The target was bS6, a protein of the small subunit of the bacterial ribosome.

Target sequence: MRKYELMLILNPELGDAGAATLLAEVKTELEAVGTKIDKEDIWGVKDLAYKINNSKTGYYVLFNLSLEKGDFFAVTNHFNLKKDIWRNMFVRLED

The site lay across a β-sheet and its adjoining loops, where nonpolar and aromatic side chains sat among charged ones. The binder was a nanobody, numbered sequentially along its chain.

Starting sequence: DVQLQASGGGSVQAGGSLRLSCVASQNISNFDLMGWYRQVPGSQRERVALIAVKDARYAGSVEGRFTISRDNAKNSIYLQMNNLKPEDSAVYYCRALGDGAYWGQGTQVTVSS

Co-folded model of the target and the binder:
């Protein structure tokens, strides 16, 4: 089973409740393609290294994920269309 | 392309301290997250510490003992490791996340009892 890290930066104006709703959608889509969510690490609103959508802050979430087969191509395309997901990045933890 | 150079590993007795350094070939202000991961042979790399602009987060096993810091002027991050334990022995890797994901080469930390 391959191990991945997903970094998300969400619209900070969502607040904790709005972010939780969007994250539920994210987790549902991850699970639908066979992803196991090993850890969810919610940082909350933090400073950005550079502005996104004229904001100096973003809502940071990190996931540890496992996937046995396939890839995240379709999920990435869906996340890129979500207005309130400002960044998403899947990174393999090993090789 | 981004290059990360980790250094500062070595051997110490339990209870000792080490400071790891990671120097980037580019301006680190461009990265959303930087951090340190570690790997024991036969295991997966695990996240030890992450830092955004100034906010840090730690694995529970190292909280209170390790401190990550960021120096944009030197294009560097650091990991101050205090009260080291034998279970902290591992290869430590620097990581940067921004437009892409980058790893440094590892630096060995060995803690003897």
């Amino acid at each position: 089973m391959r191990k991945y890290e997903l970094m998300l930066i969400l619209n900070p104006e969502l607040g904790d409740a709005g972010a939780a709703t969007l994250l539920a959608e994210v987790k549902t889509e991850l699970e639908a393609v066979g992803t196991k969510i090993d850890k969810e690490d919610i940082w909350g609103v933090k400073d950005l290294a550079y502005k996104i959508n004229n904001s100096k802050t973003g809502y940071y979430v990190l996931f540890n994920l496992s996937l046995e087969k396939g890839d995240f191509f379709a999920v990435t395309n869906h996340f890129n269309l979500k207005k309130d997901i400002w960044r998403n990045m899947f990174v393999r933890l090993e090789d | 392309d981004v290059q990360l150079q980790a250094s500062g590993g070595g051997s110490v007795q339990a209870g000792g301290s080490l400071r790891l350094s990671c120097v980037a070939s580019q301006n680190i202000s461009n990265f959303d997250l930087m951090g340190w991961y570690r790997q024991v042979p036969g295991s997966q790399r695990e996240r030890v510490a992450l830092i955004a602009v100034k906010d840090a987060r730690y694995a529970g096993s190292v909280e209170g003992r390790f401190t990550i810091s960021r120096d944009n002027a030197k294009n560097s991050i650091y990991l101050q490791m205090n009260n080291l334990k034998p279970e902290d022995s591992a290869v430590y890797y620097c990581r940067a996340l921004g437009d892409g994901a980058y790893w440094g080469q590892g630096t060995q930390v060995t803690v003897s009892s």

All structures and binding changes here were computed from modelled interfaces, and none was measured.

The first candidate, R57K, changed a CDR2 arginine that formed a salt bridge with the target's Asp41, hydrogen-bonded to the Ile42 backbone and lay against Trp43. It ranked level with the starting design, which remained the current lead. Lysine kept all these interactions, suggesting that either long, positive side chain could serve.

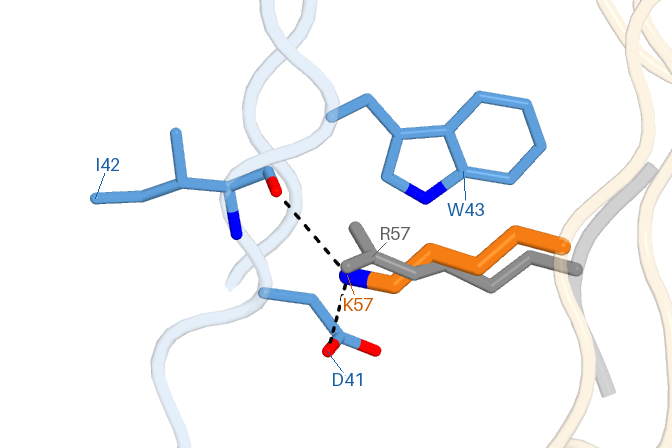
R57K beside the target's Asp41, Ile42 and Trp43, with the old side chain gray, the new one orange and target residues blue. Only one of the repeated predictions is pictured each time, with dashes for its possible hydrogen bonds; the text goes by what most predictions agree on, which may be fewer bonds.

G98Y replaced a CDR3 glycine that grazed the target's Met89. Predicted affinity rose, and this became the current lead. Tyrosine also only brushed Met89, so its own contacts did not explain the gain. A small change of pose may have, since the binder's Asp32 gained hydrogen bonds to the target's Tyr60 and Ala49 backbone, and binder Asp55 paired with target Lys46.

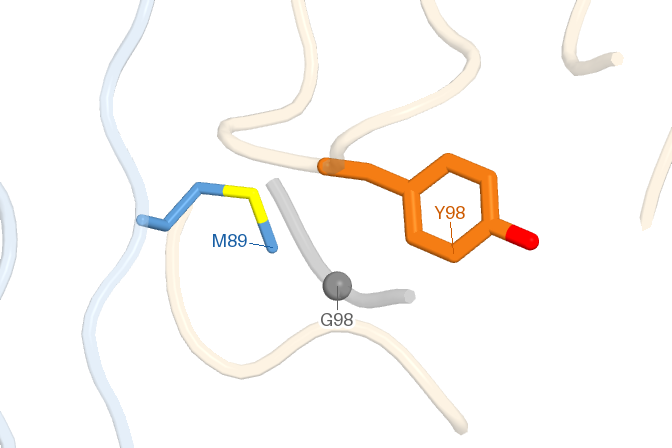
G98Y near the target's Met89.

D32H/A52G came next. In CDR1, Asp32 had touched the target's Ile9 and Tyr60, hydrogen-bonded to Tyr60 and the Ala49 backbone, and paired with Arg87; in CDR2, Ala52 had rested on Trp43. The candidate ranked far higher and became the current lead. His32 gave up the salt bridge but kept the backbone bond, and nestled among Ile9, Leu48, Ala49, Tyr50 and Tyr60, while Gly52 barely reached Trp43. A polar ring plausibly suited this largely nonpolar pocket better than a carboxylate, though neither mutation was tested alone.

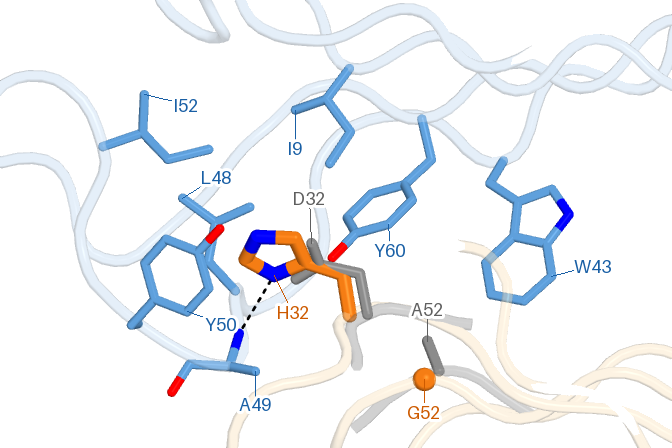
D32H/A52G among the target's Ile9, Trp43, Leu48, Ala49, Tyr50 and Tyr60.

H32F/L33F altered that pocket histidine and the neighbouring leucine, which lay against the target's Met7, Trp43 and Tyr60. Predicted affinity fell sharply. Phe33 kept the leucine's partners, while Phe32 reached Met7 and Ile52 but lost Tyr60 and the Ala49 bond. Phenylalanine's inability to hydrogen-bond may have contributed.

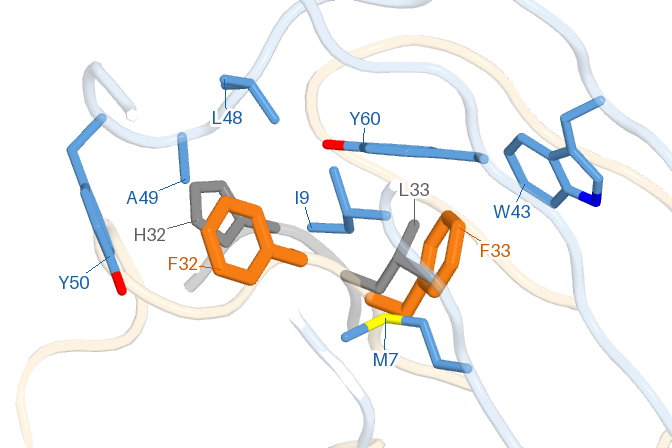
H32F/L33F with the target's Met7, Ile9, Trp43, Ala49, Tyr50 and Tyr60.

L33F alone changed only the leucine on the target's Met7, Trp43 and Tyr60. It ranked lower, though by less than the pair, implying an added cost from Phe32. The ring found no new partners, and binder Arg47 stopped packing against target Glu5, perhaps because the extra bulk shifted the fit.

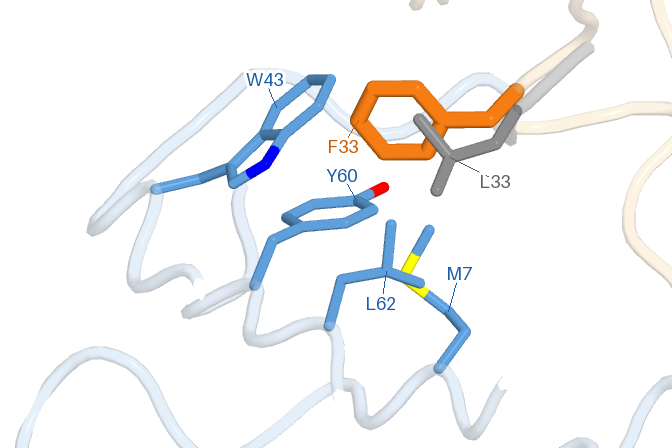
L33F beside the target's Met7, Trp43 and Tyr60.

H32V/L97W combined a mutation of the pocket histidine with one of the CDR3 leucine touching the target's Met7. The result was a steep fall in predicted affinity. Trp97 spread over Glu5, Met7 and Met89, but Val32 lost Ile9, Leu48 and Ala49. The poorly filled pocket was a possible cause, although the effects were not separable here.

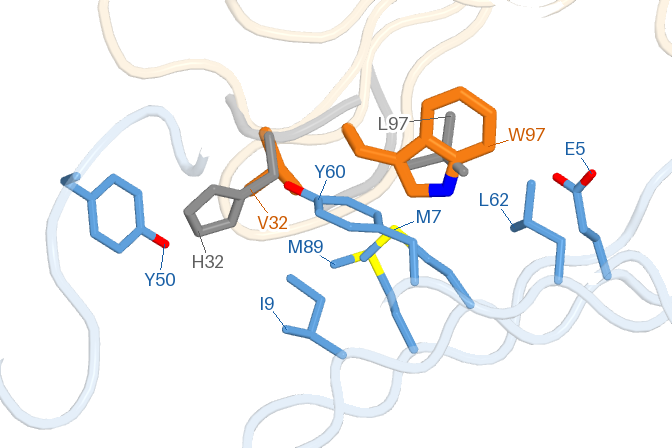
H32V/L97W with the target's Glu5, Met7, Tyr50, Tyr60 and Met89.

In S29I/R57H, the CDR1 serine had skimmed the target's Ala49, and the arginine had engaged Asp41, Ile42 and Trp43. This candidate ranked lower. Ile29 stayed peripheral, while His57 hydrogen-bonded to Asp41 without the salt bridge or the Ile42 backbone bond. A shorter, mostly neutral side chain probably served this acidic spot less well, but Ile29 could have shared the blame.

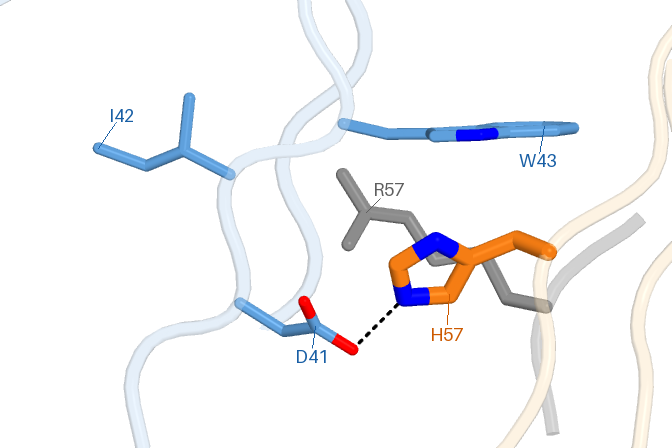
R57H beside the target's Asp41, Ile42 and Trp43.

H32V by itself removed the ring that sat between the target's Ile9, Tyr50 and Tyr60 and bonded to Ala49. It ranked far lower. No reliable binding pose emerged, so the contacts could not be read, but this mutation alone was enough for a large loss.

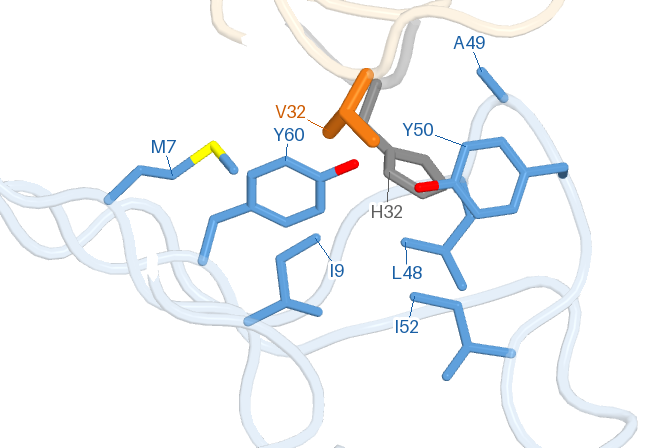
H32V with the target's Ile9, Leu48, Ala49, Tyr50 and Tyr60.

G52D/L97G changed the glycine near the target's Trp43 and the leucine on Met7. Predicted affinity dropped a long way. Asp52 only grazed Trp43 and Lys46, forming no salt bridge, and Gly97 had no consistent partner. Either lost nonpolar packing or a poorly compensated charge could have been responsible.

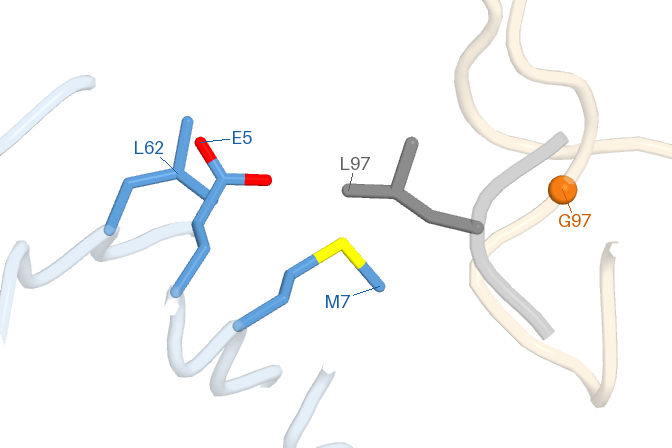
L97G near the target's Glu5, Met7 and Leu62.

N30Y replaced a CDR1 asparagine at the fringe of the target's Ala49 and Tyr50. The ranking held steady, and the current lead stayed. Tyrosine made the same glancing contacts, so its larger surface apparently went unused.

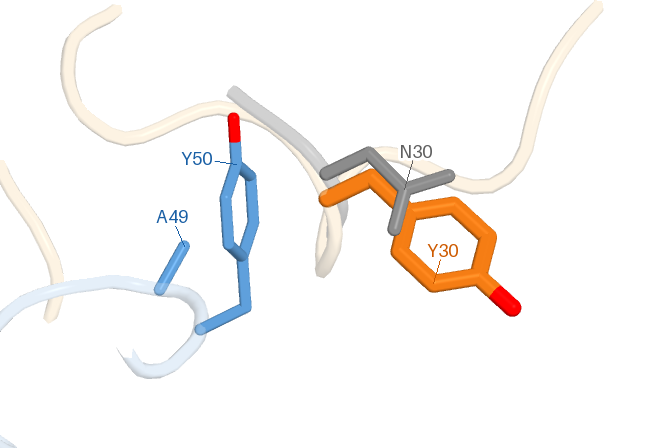
N30Y near the target's Ala49 and Tyr50.

K54Y/R57I changed the CDR2 residues that formed salt bridges with the target's Asp47 and Asp41, respectively. The candidate ranked much lower. Tyr54 merely leaned on Asp47, and Ile57 retained only Trp43. Losing the charge pairing along this acidic edge was the likely cause, with each mutation's share unknown.

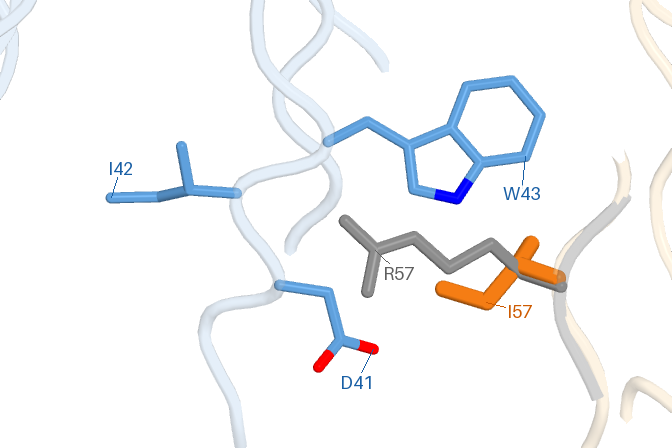
R57I beside the target's Asp41, Ile42 and Trp43.

For G52Y/D99T, the original residues had only light contact, the glycine with the target's Trp43 and the CDR3 aspartate with Met89. Predicted affinity fell heavily. The complex could not be modelled with confidence, leaving crowding by Tyr52 as a guess.

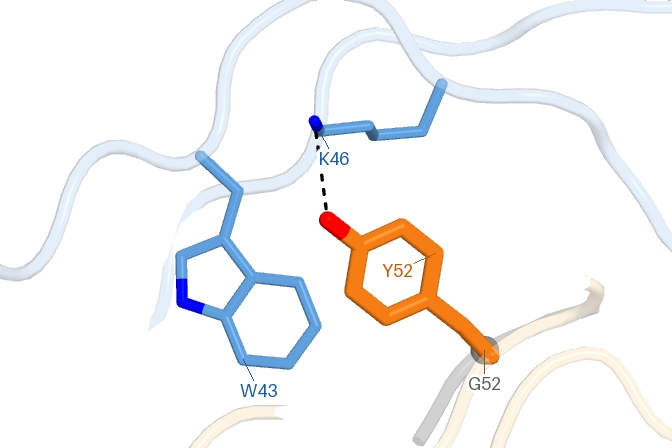
G52Y near the target's Trp43 and Lys46.

V53F enlarged a CDR2 valine resting on the target's Asp47, Leu48 and Ala49. Predicted affinity was essentially unchanged, and the mutation was not kept. Phenylalanine met the same residues, suggesting room for bulk but little reward for it.

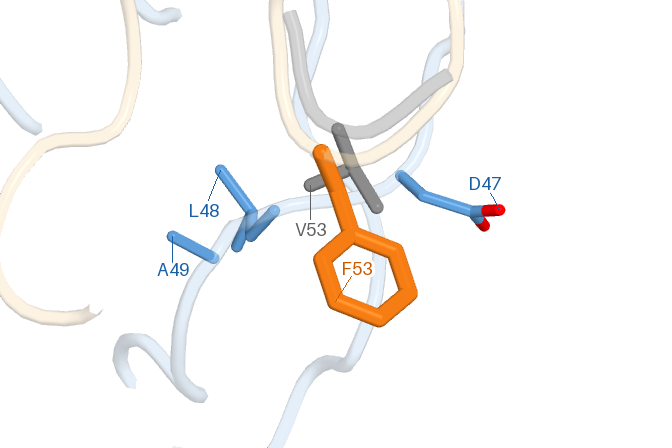
V53F against the target's Asp47, Leu48 and Ala49.

H32Y again changed the histidine held in the target's pocket by its bond to Ala49. It ranked far below the current lead. Tyrosine hydrogen-bonded to Tyr50 and Arg87 and reached Met7 and Met89, but left Leu48, Ala49 and Tyr60. As with phenylalanine and valine, new contacts apparently could not replace histidine's combination of fit and backbone bonding.

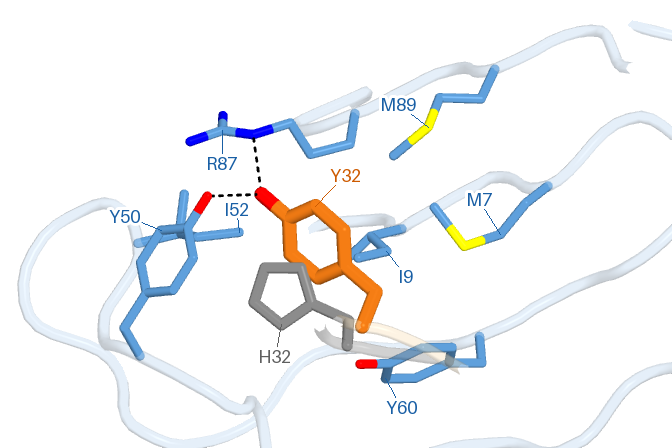
H32Y among the target's Met7, Ile9, Tyr50, Arg87 and Met89.

G52L added a side chain where glycine had just brushed the target's Trp43. Predicted affinity fell. Leucine contacted Trp43, Lys46 and Tyr60, but the binder's His32 and Leu33 both lost Tyr60, and His32 lost Ile9 too. Bulk here seemed to displace CDR1, a reading compatible with the earlier aspartate and tyrosine candidates.

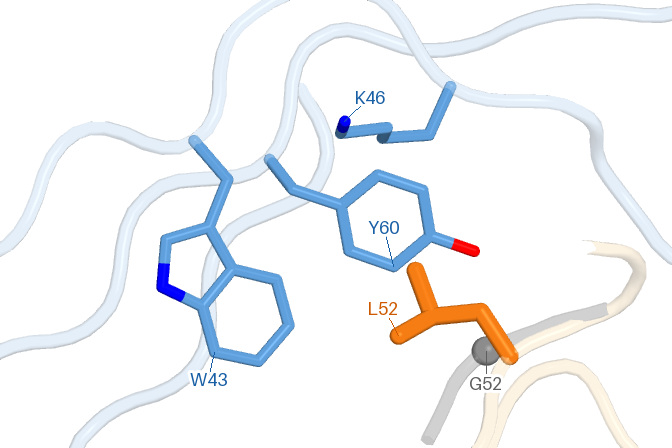
G52L against the target's Trp43, Lys46 and Tyr60.

S29A removed the hydroxyl from the serine near the target's Ala49. It ranked about the same and was set aside. Alanine touched Ala49 just as lightly, so the hydroxyl probably contributed little.

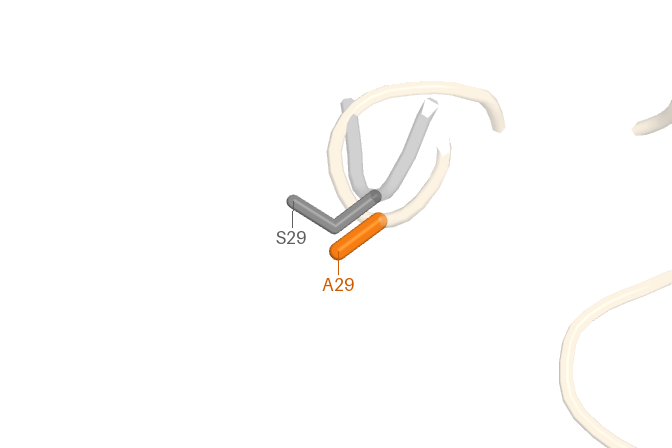
S29A, with no target residue close enough to be drawn.

R95E reversed the charge of a CDR3 arginine lying against the target's Val91. A large fall in predicted affinity followed. Glu95 lost that contact and sat near the target's Glu5, where repulsion likely disturbed the interface. The binder's Arg45 also lost its backbone hydrogen bond to target Leu93.

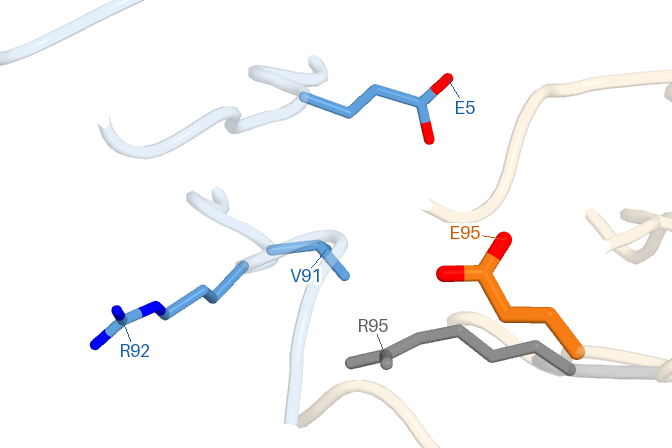
R95E near the target's Glu5, Val91 and Arg92.

G100Q replaced a CDR3 glycine with no persistent target contact. The candidate ranked higher and became the current lead. Glutamine only grazed the target's Met89, so the benefit was probably indirect, perhaps through loop shape. The binder's Tyr98, Arg45 and Arg47 gained packing against the target's Met7, Leu93 and Leu62, respectively, although binder Leu33 lost Met7 and binder Tyr37 lost Leu93.

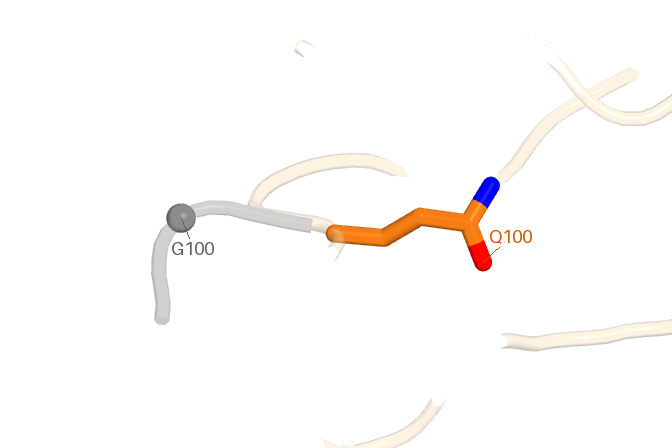
G100Q, with the old binder laid onto the new pose and no target residue close enough to be drawn.

The best design carried D32H/A52G/G98Y/G100Q. It ranked far higher than the start and had a confidently predicted interface.

Final sequence: DVQLQASGGGSVQAGGSLRLSCVASQNISNFHLMGWYRQVPGSQRERVALIGVKDARYAGSVEGRFTISRDNAKNSIYLQMNNLKPEDSAVYYCRALYDQAYWGQGTQVTVSS

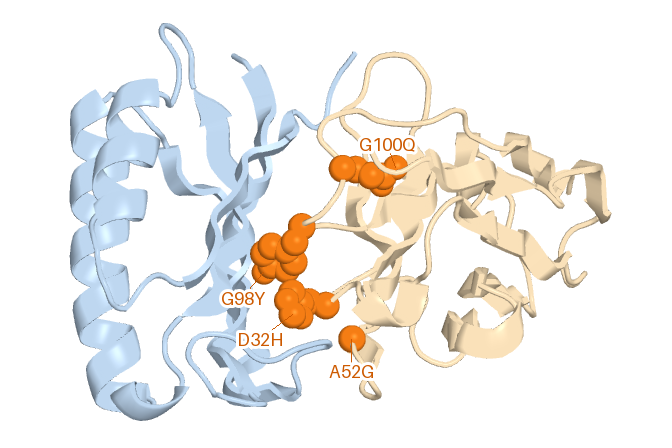
The final complex, with the target pale blue, the binder pale orange and side chains that differ from the start as orange spheres.

The predictions favored histidine at binder position 32, filling the target's Ile9, Leu48, Tyr50 and Tyr60 pocket while bonding to the Ala49 backbone. Nearby, they favored leucine over phenylalanine at 33 and glycine over leucine at 52. Arginine or lysine suited position 57 opposite the target's Asp41, and arginine suited 95 near Val91 and Glu5. In CDR3, Tyr98 and Gln100 each helped, probably indirectly, alongside Leu97 on the target's Met7.

The binder's framework also carried contacts, though these were never varied: Tyr37 and Arg47 engaged the target's Glu5, while Arg45 and Trp103 bonded to the backbone at target Leu93 and Arg92. The substitutions S29A, N30Y and V53F offered no gain. The predictions argued against replacing His32, adding bulk at 33 or 52, stripping positive charge from CDR2, or placing an acid near the target's Glu5.